# Tuning a nanobody against MJ1413

The target is the UPF0145 protein MJ1413 from Methanocaldococcus jannaschii.

Target sequence: MGGMITTTTPYIEGKKIIKYLGFVHGVASVYVTVKYYEDVKDAYERALRESEDTALIRMVDNAKKLGANAIIGINSNYAMVGEKGDMIMVGIYGTAVVVEEDG

Starting nanobody (VHH) sequence: QVQLVESGGGMVQPGGSLRLSCAASGFTFESYSMSWVRRAPGKGPEWVSYISISGGSTEYADSVKGRFTISRDNAKNTLYLQMNSLKPEDTALYYCARVYRWGYEYDHWGQGTQVTVSS

This is the structural model for those sequences.
């Protein structure tokens, strides 16, 4: 369904890299909001997942604009930010490439 | 069992509007990011729009930016797509998709609702 291969590895088994399109990333940040009756730990985990999802879709969209069909070497960084440390920021990045079947 | 049921499709003239709905059941809807994906005749799936768990972040494919608006009502377990200024190239089967771990992949989707834009 997305058509974009994403991996943390520097290559994709069975495929060869025919073009390097460069660095690509996605960034997202979300305030942690604790619901009534909610464990604080659950609120942080929910905010983290929301940030990760959003950052990844942004990175994939950016890679598509470069003409990539794959992103390799994906890594992520996390930070608590904001004046009260109440915002989770996630940056996800990788190298946008074009791959084709090896052989 | 996860169920996603799309509705609101139909036939409309160019320039018209439609609002799609997706009723979710069998899971905690408010815990998942959601997307709309469409499949035009003879073509592969095309991502249309994304909305985060809280609804605080949205993204759109360039082809629909400024014309379509994704939204969600977590109290009603419902996802929406407001489609304005419809064009013939928007003709497709529209699917509601639950975002799988790792962002843009989907583990469940509905049967789709048909949107046809023609004179």
């Amino acid at each position: 369904m997305g058509g974009m291969i994403t991996t943390t590895t520097p290559y994709i088994e069975g495929k060869k890299i025919i073009k390097y399109l460069g660095f690509v990333h996605g960034v997202a940040s979300v305030y942690v909001t604790v619901k009534y009756y909610e464990d604080v730990k659950d609120a942080y985990e929910r905010a983290l997942r929301e940030s990760e999802d959003t950052a990844l879709i942004r990175m994939v969209d950016n890679a598509k604009k470069l003409g990539a069909n794959a992103i390799i070497g994906i890594n992520s960084n996390y930070a608590m930010v904001g004046e009260k440390g109440d915002m989770i920021m996630v940056g996800i990045y990788g190298t946008a490439v074009v791959v084709e079947e090896d052989g | 069992q996860v169920q996603l049921v799309e509705s609101g499709g139909g036939m409309v003239q160019p320039g018209g509007s439609l609002r799609l709905s997706c009723a979710a059941s069998g899971f905690t809807f408010e815990s998942y990011s959601m997307s709309w994906v469409r499949r035009a005749p003879g073509k592969g799936p095309e991502w249309v729009s994304y909305i985060s768990i809280s609804g605080g972040s949205t993204e759109y494919a360039d082809s629909v930016k400024g014309r379509f608006t994704i939204s969600r009502d977590n109290a009603k377990n419902t996802l929406y797509l407001q489609m304005n200024s419809l064009k013939p190239e928007d003709t497709a089967l529209y699917y509601c998709a639950r975002v799988y771990r790792w962002g843009y992949e989907y583990d469940h989707w509905g049967q789709g609702t048909q949107v046809t834009v023609s004179s």

All structures and effects described here are predictions from a structural model, plausible but unconfirmed by experiment.

## The edge of CDR2

The first variant carries G56->K in the binder's CDR2 (numbering is sequential along each chain). Relative to the starting design, predicted affinity is roughly maintained. Glycine only grazes the target's E50, and lysine does the same, forming no salt bridge despite its opposite charge. Elsewhere, binder Y104 gains a hydrogen bond to the backbone of target T6, while the backbone of binder S31 loses one to target R49. The starting sequence remains the working design, the best so far and the base for the next change.

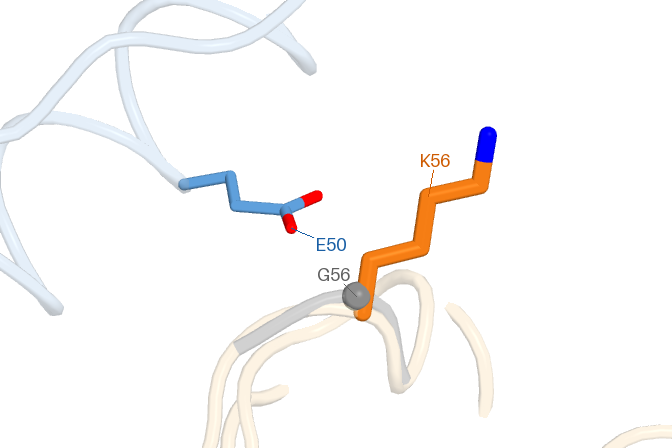
G56->K beside target E50, with the old side chain in gray, the new one in orange and the target's residues in blue. These views use one predicted model apiece and draw its polar contacts as dashes; only those that persist from model to model count as bonds in the text.

## Position 99 in CDR3

Following V99->N, the modelled complex shows impaired binding. Valine has no stable contact with the target, and with asparagine the binder cannot be placed reliably, so contacts do not explain the loss. A polar amide may simply suit this site less than a hydrocarbon does. Valine stays.

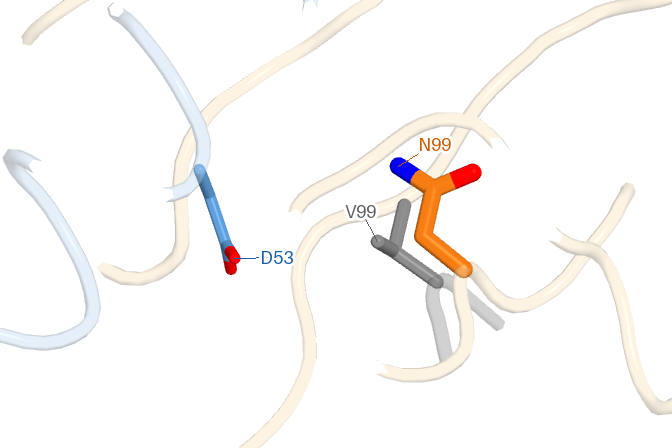
V99->N, shown with target D53.

The V99->L variant is predicted to bind more strongly. Leucine is one carbon longer than valine and rests against D53, on a target helix. The likely benefit is reach: the side chain stays nonpolar while closing a gap. L99 enters the working design.

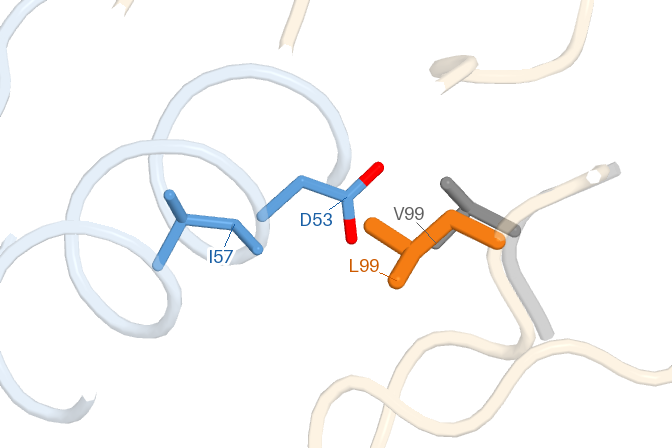
V99->L, shown with target D53 and I57.

## The CDR2 serines

Predicted affinity for the S54->G variant goes down sharply. Binder S54 hydrogen-bonds to target E50 through both its backbone and its side chain, whereas the glycine variant has no dependable binding mode. Glycine removes the hydroxyl and makes the backbone more flexible, which could undermine both bonds. S54 is kept.

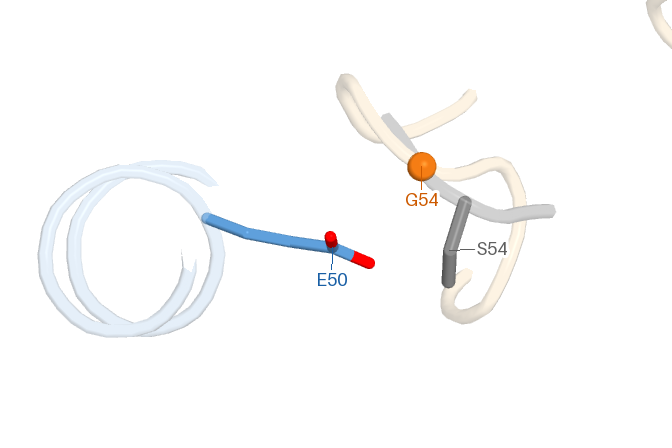
S54->G, shown with target E50.

After S52->T, computed affinity decreases greatly against the working design. Binder S52 also hydrogen-bonds to target E50 and sits snugly against it. Threonine keeps a hydroxyl, yet the model finds no convincing arrangement of the complex. Its extra methyl group may crowd the site or turn the hydroxyl away, so even a conservative change can be costly. S52 stays.

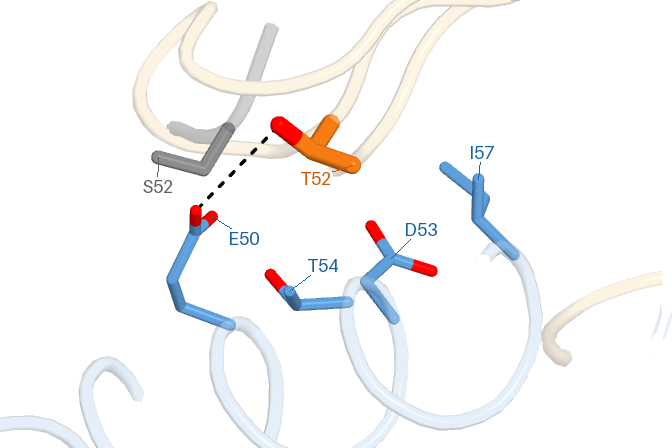
S52->T among target E50, D53, T54 and I57.

## CDR3 and the neighbouring loops

Following L99->D, the complex shows severely impaired binding in the prediction. Leucine lies against target D53, and with aspartate the binder's placement becomes uncertain. A reasonable inference is that a carboxylate both gives up the nonpolar packing and repels D53. The working design retains L99.

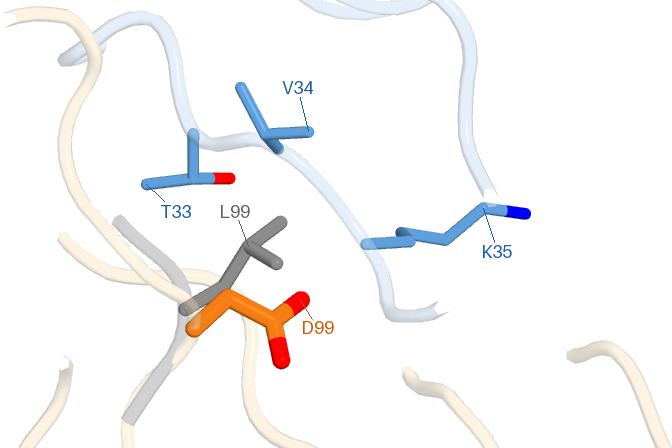
L99->D, with the old binder overlaid on the new pose and target T33, V34 and K35 drawn.

The variant combining E30->S in CDR1, I53->N in CDR2 and L99->Y in CDR3 is expected to bind far less strongly. In the working design, binder E30 only brushes target K35, I53 lies across target R46, R49 and E50, and L99 meets target D53. The new complex is too uncertain to read contacts from. Losing the isoleucine's broad packing or adding a bulky ring could each hurt, but no single change can be blamed. None is carried forward.

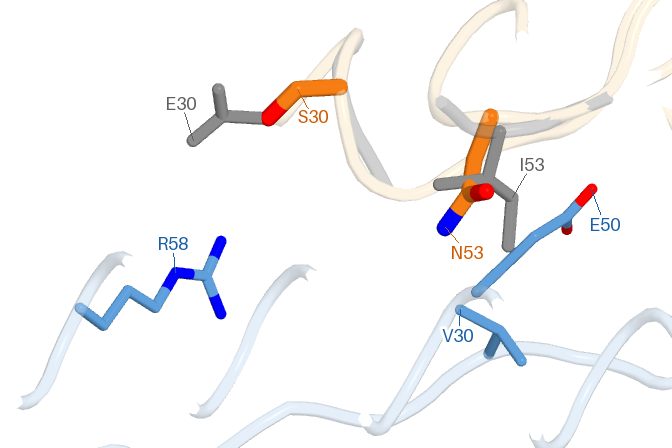
I53->N and E30->S, with the old binder overlaid on the new pose and target V30, E50 and R58 drawn.

## CDR1 and CDR2 along the target helix

Predicted affinity for the variant with E30->D, S31->D and E59->I goes up. In CDR1, two glancing contacts become salt bridges: binder D30 pairs with target K35, and binder D31 with target R49.

In CDR2 there is a trade. Binder E59 forms a salt bridge with target R58 but also sits near the target's negative D61. Isoleucine gives up both the attraction and the repulsion, while still packing against target I57 and R58. Better charge matching probably explains the gain, although the share of each change is unknown. All three join the working design.

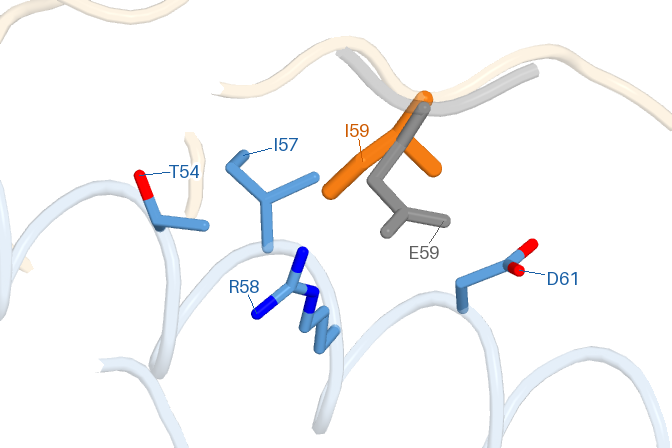
E59->I, shown with target T54, I57, R58 and D61.

With S54->H, modelled affinity falls far below that of the working design. Serine's hydrogen bonds to target E50 give way to a complex with no well-defined geometry. Histidine can form hydrogen bonds, but its ring probably cannot do so from the same spot. Since both a smaller and a larger residue fare badly, the site seems to need serine's compact hydroxyl, and S54 remains.

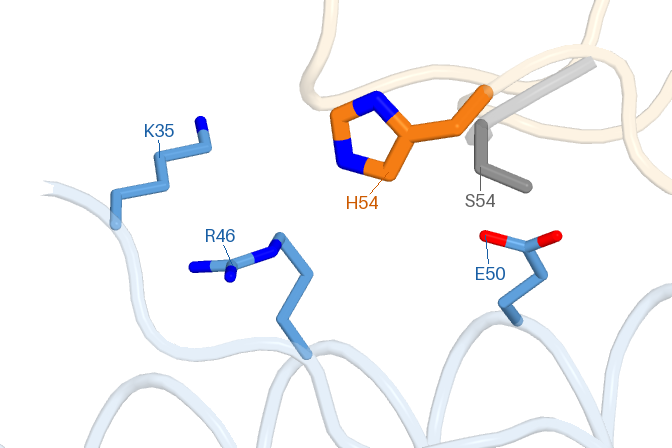
S54->H, shown with target K35, R46 and E50.

Following S52->L, the computed complex shows much weaker binding. Leucine cannot reproduce serine's hydrogen bond to target E50, and no trustworthy placement emerges. Threonine keeps the hydroxyl and leucine lacks it, but both are larger than serine, which suggests that space is tight. The change is dropped.

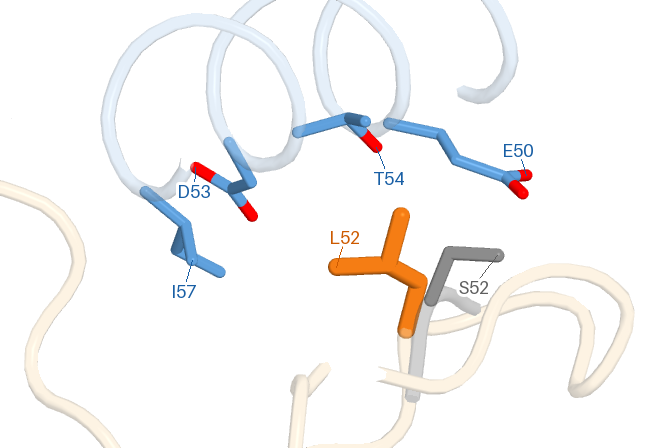
S52->L among target E50, D53, T54 and I57.

The S57->D variant is expected to bind more tightly. Serine at this CDR2 position only skims target T54 and R58, whereas aspartate presses against T54 and forms a salt bridge with R58. That arginine loses its acidic partner on the binder with E59->I, and D57 supplies another, apparently without the close approach to target D61. The working design takes on D57.

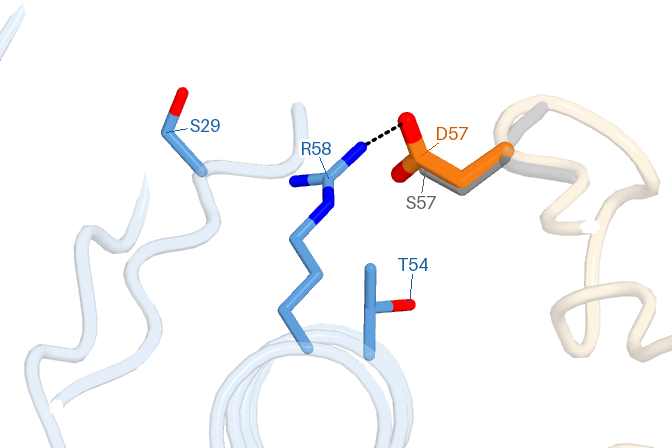
S57->D, shown with target S29, T54 and R58.

Predicted affinity for the D30->Y variant goes down. The salt bridge to target K35 is replaced by faint contacts with target K35, Y37 and R46. Elsewhere, binder D57 comes near the like charge of target E50, the backbone of binder G103 hydrogen-bonds to target T6, and binder Y104 bonds to the backbone of target M1. These new bonds appear not to make up for the poorer charge pairing, and D30 stays.

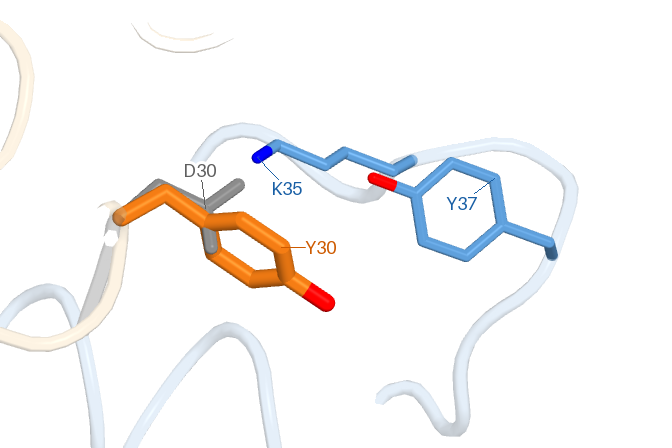
D30->Y, shown with target K35 and Y37.

## Around target D53

After R101->H in CDR3, computed affinity is about level with that of the working design. Binder R101 leans on target R49 despite their shared positive charge. Histidine keeps that contact without the repulsion, touches target E52, and hydrogen-bonds to target E52 and D53. These contacts look more favorable, so they do not explain the flat result. R101 is retained.

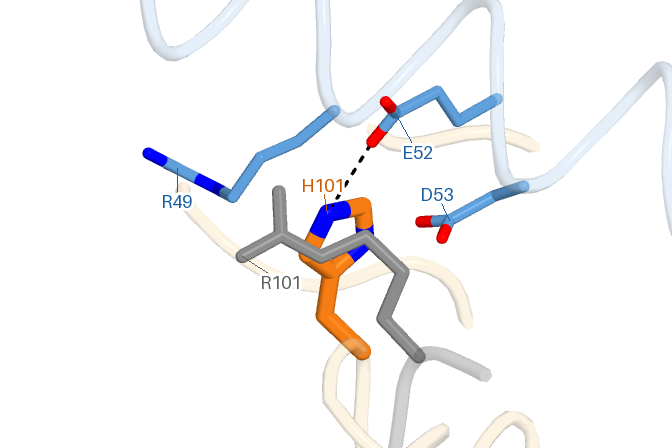
R101->H, shown with target R49, E52 and D53.

Following D57->T, I59->L and L99->Y together, the modelled complex shows greatly impaired binding. Binder T57 still meets target T54 and binder L59 still meets target I57, but both positions lose their hold on target R58. Y99 lies against target D53, as leucine does.

The binder also shifts on the target. Its R101 gains a salt bridge with D53, but its S33 and Y50 no longer pack against that residue, and Y50 loses its hydrogen bond to the backbone of target T54. Releasing R58 may matter, and so may tyrosine's bulk. Both variants containing Y99 do poorly, but neither tests it alone. All three changes are set aside.

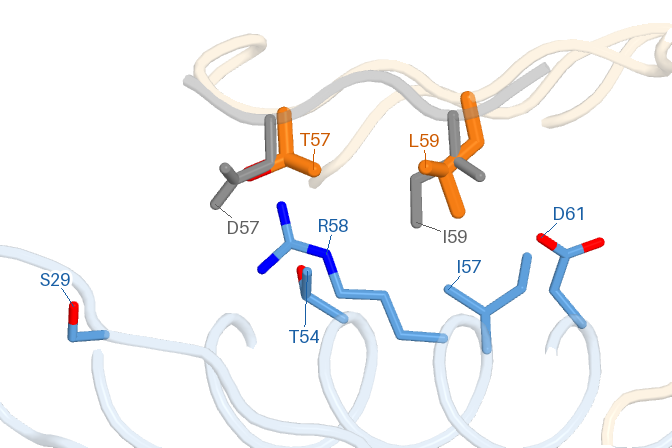
D57->T and I59->L, shown with target S29, T54, I57, R58 and D61.

## The whole interface

The best design overall carries E30->D, S31->D, S57->D, E59->I and V99->L. It is predicted to bind far better than the starting design, with moderate confidence in the modelled interface.

Final sequence: QVQLVESGGGMVQPGGSLRLSCAASGFTFDDYSMSWVRRAPGKGPEWVSYISISGGDTIYADSVKGRFTISRDNAKNTLYLQMNSLKPEDTALYYCARLYRWGYEYDHWGQGTQVTVSS

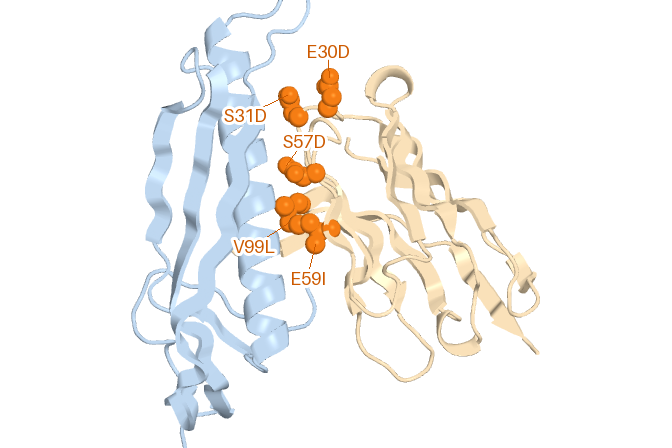
The whole final complex, with the target in pale blue, the binder in pale orange and the side chains that differ from the start as orange spheres.

The predictions favor a binder that follows the target's helical surface from R46 to V60. At its center, binder S52 and S54 offer small hydroxyl side chains to target E50, while binder S33 and Y50 hydrogen-bond to target D53 and T54, respectively. Aliphatic side chains supply packing around them: I53 against target R46, R49 and E50, I59 against target I57 and R58, and L99 against target D53. Binder Y104 covers the target's hydrophobic L56, I57 and V60, although it, like S33 and Y50, is never varied.

Around this core, the predictions favor short acidic side chains facing the target's positive charges: D30 for K35, D31 for R49 and D57 for R58. They are largely indifferent to lysine at binder position 56 or histidine at 101. They disfavor enlarging S52, replacing S54 with glycine or histidine, placing asparagine or aspartate at 99, and trading the salt bridge at 30 for a loosely touching aromatic ring.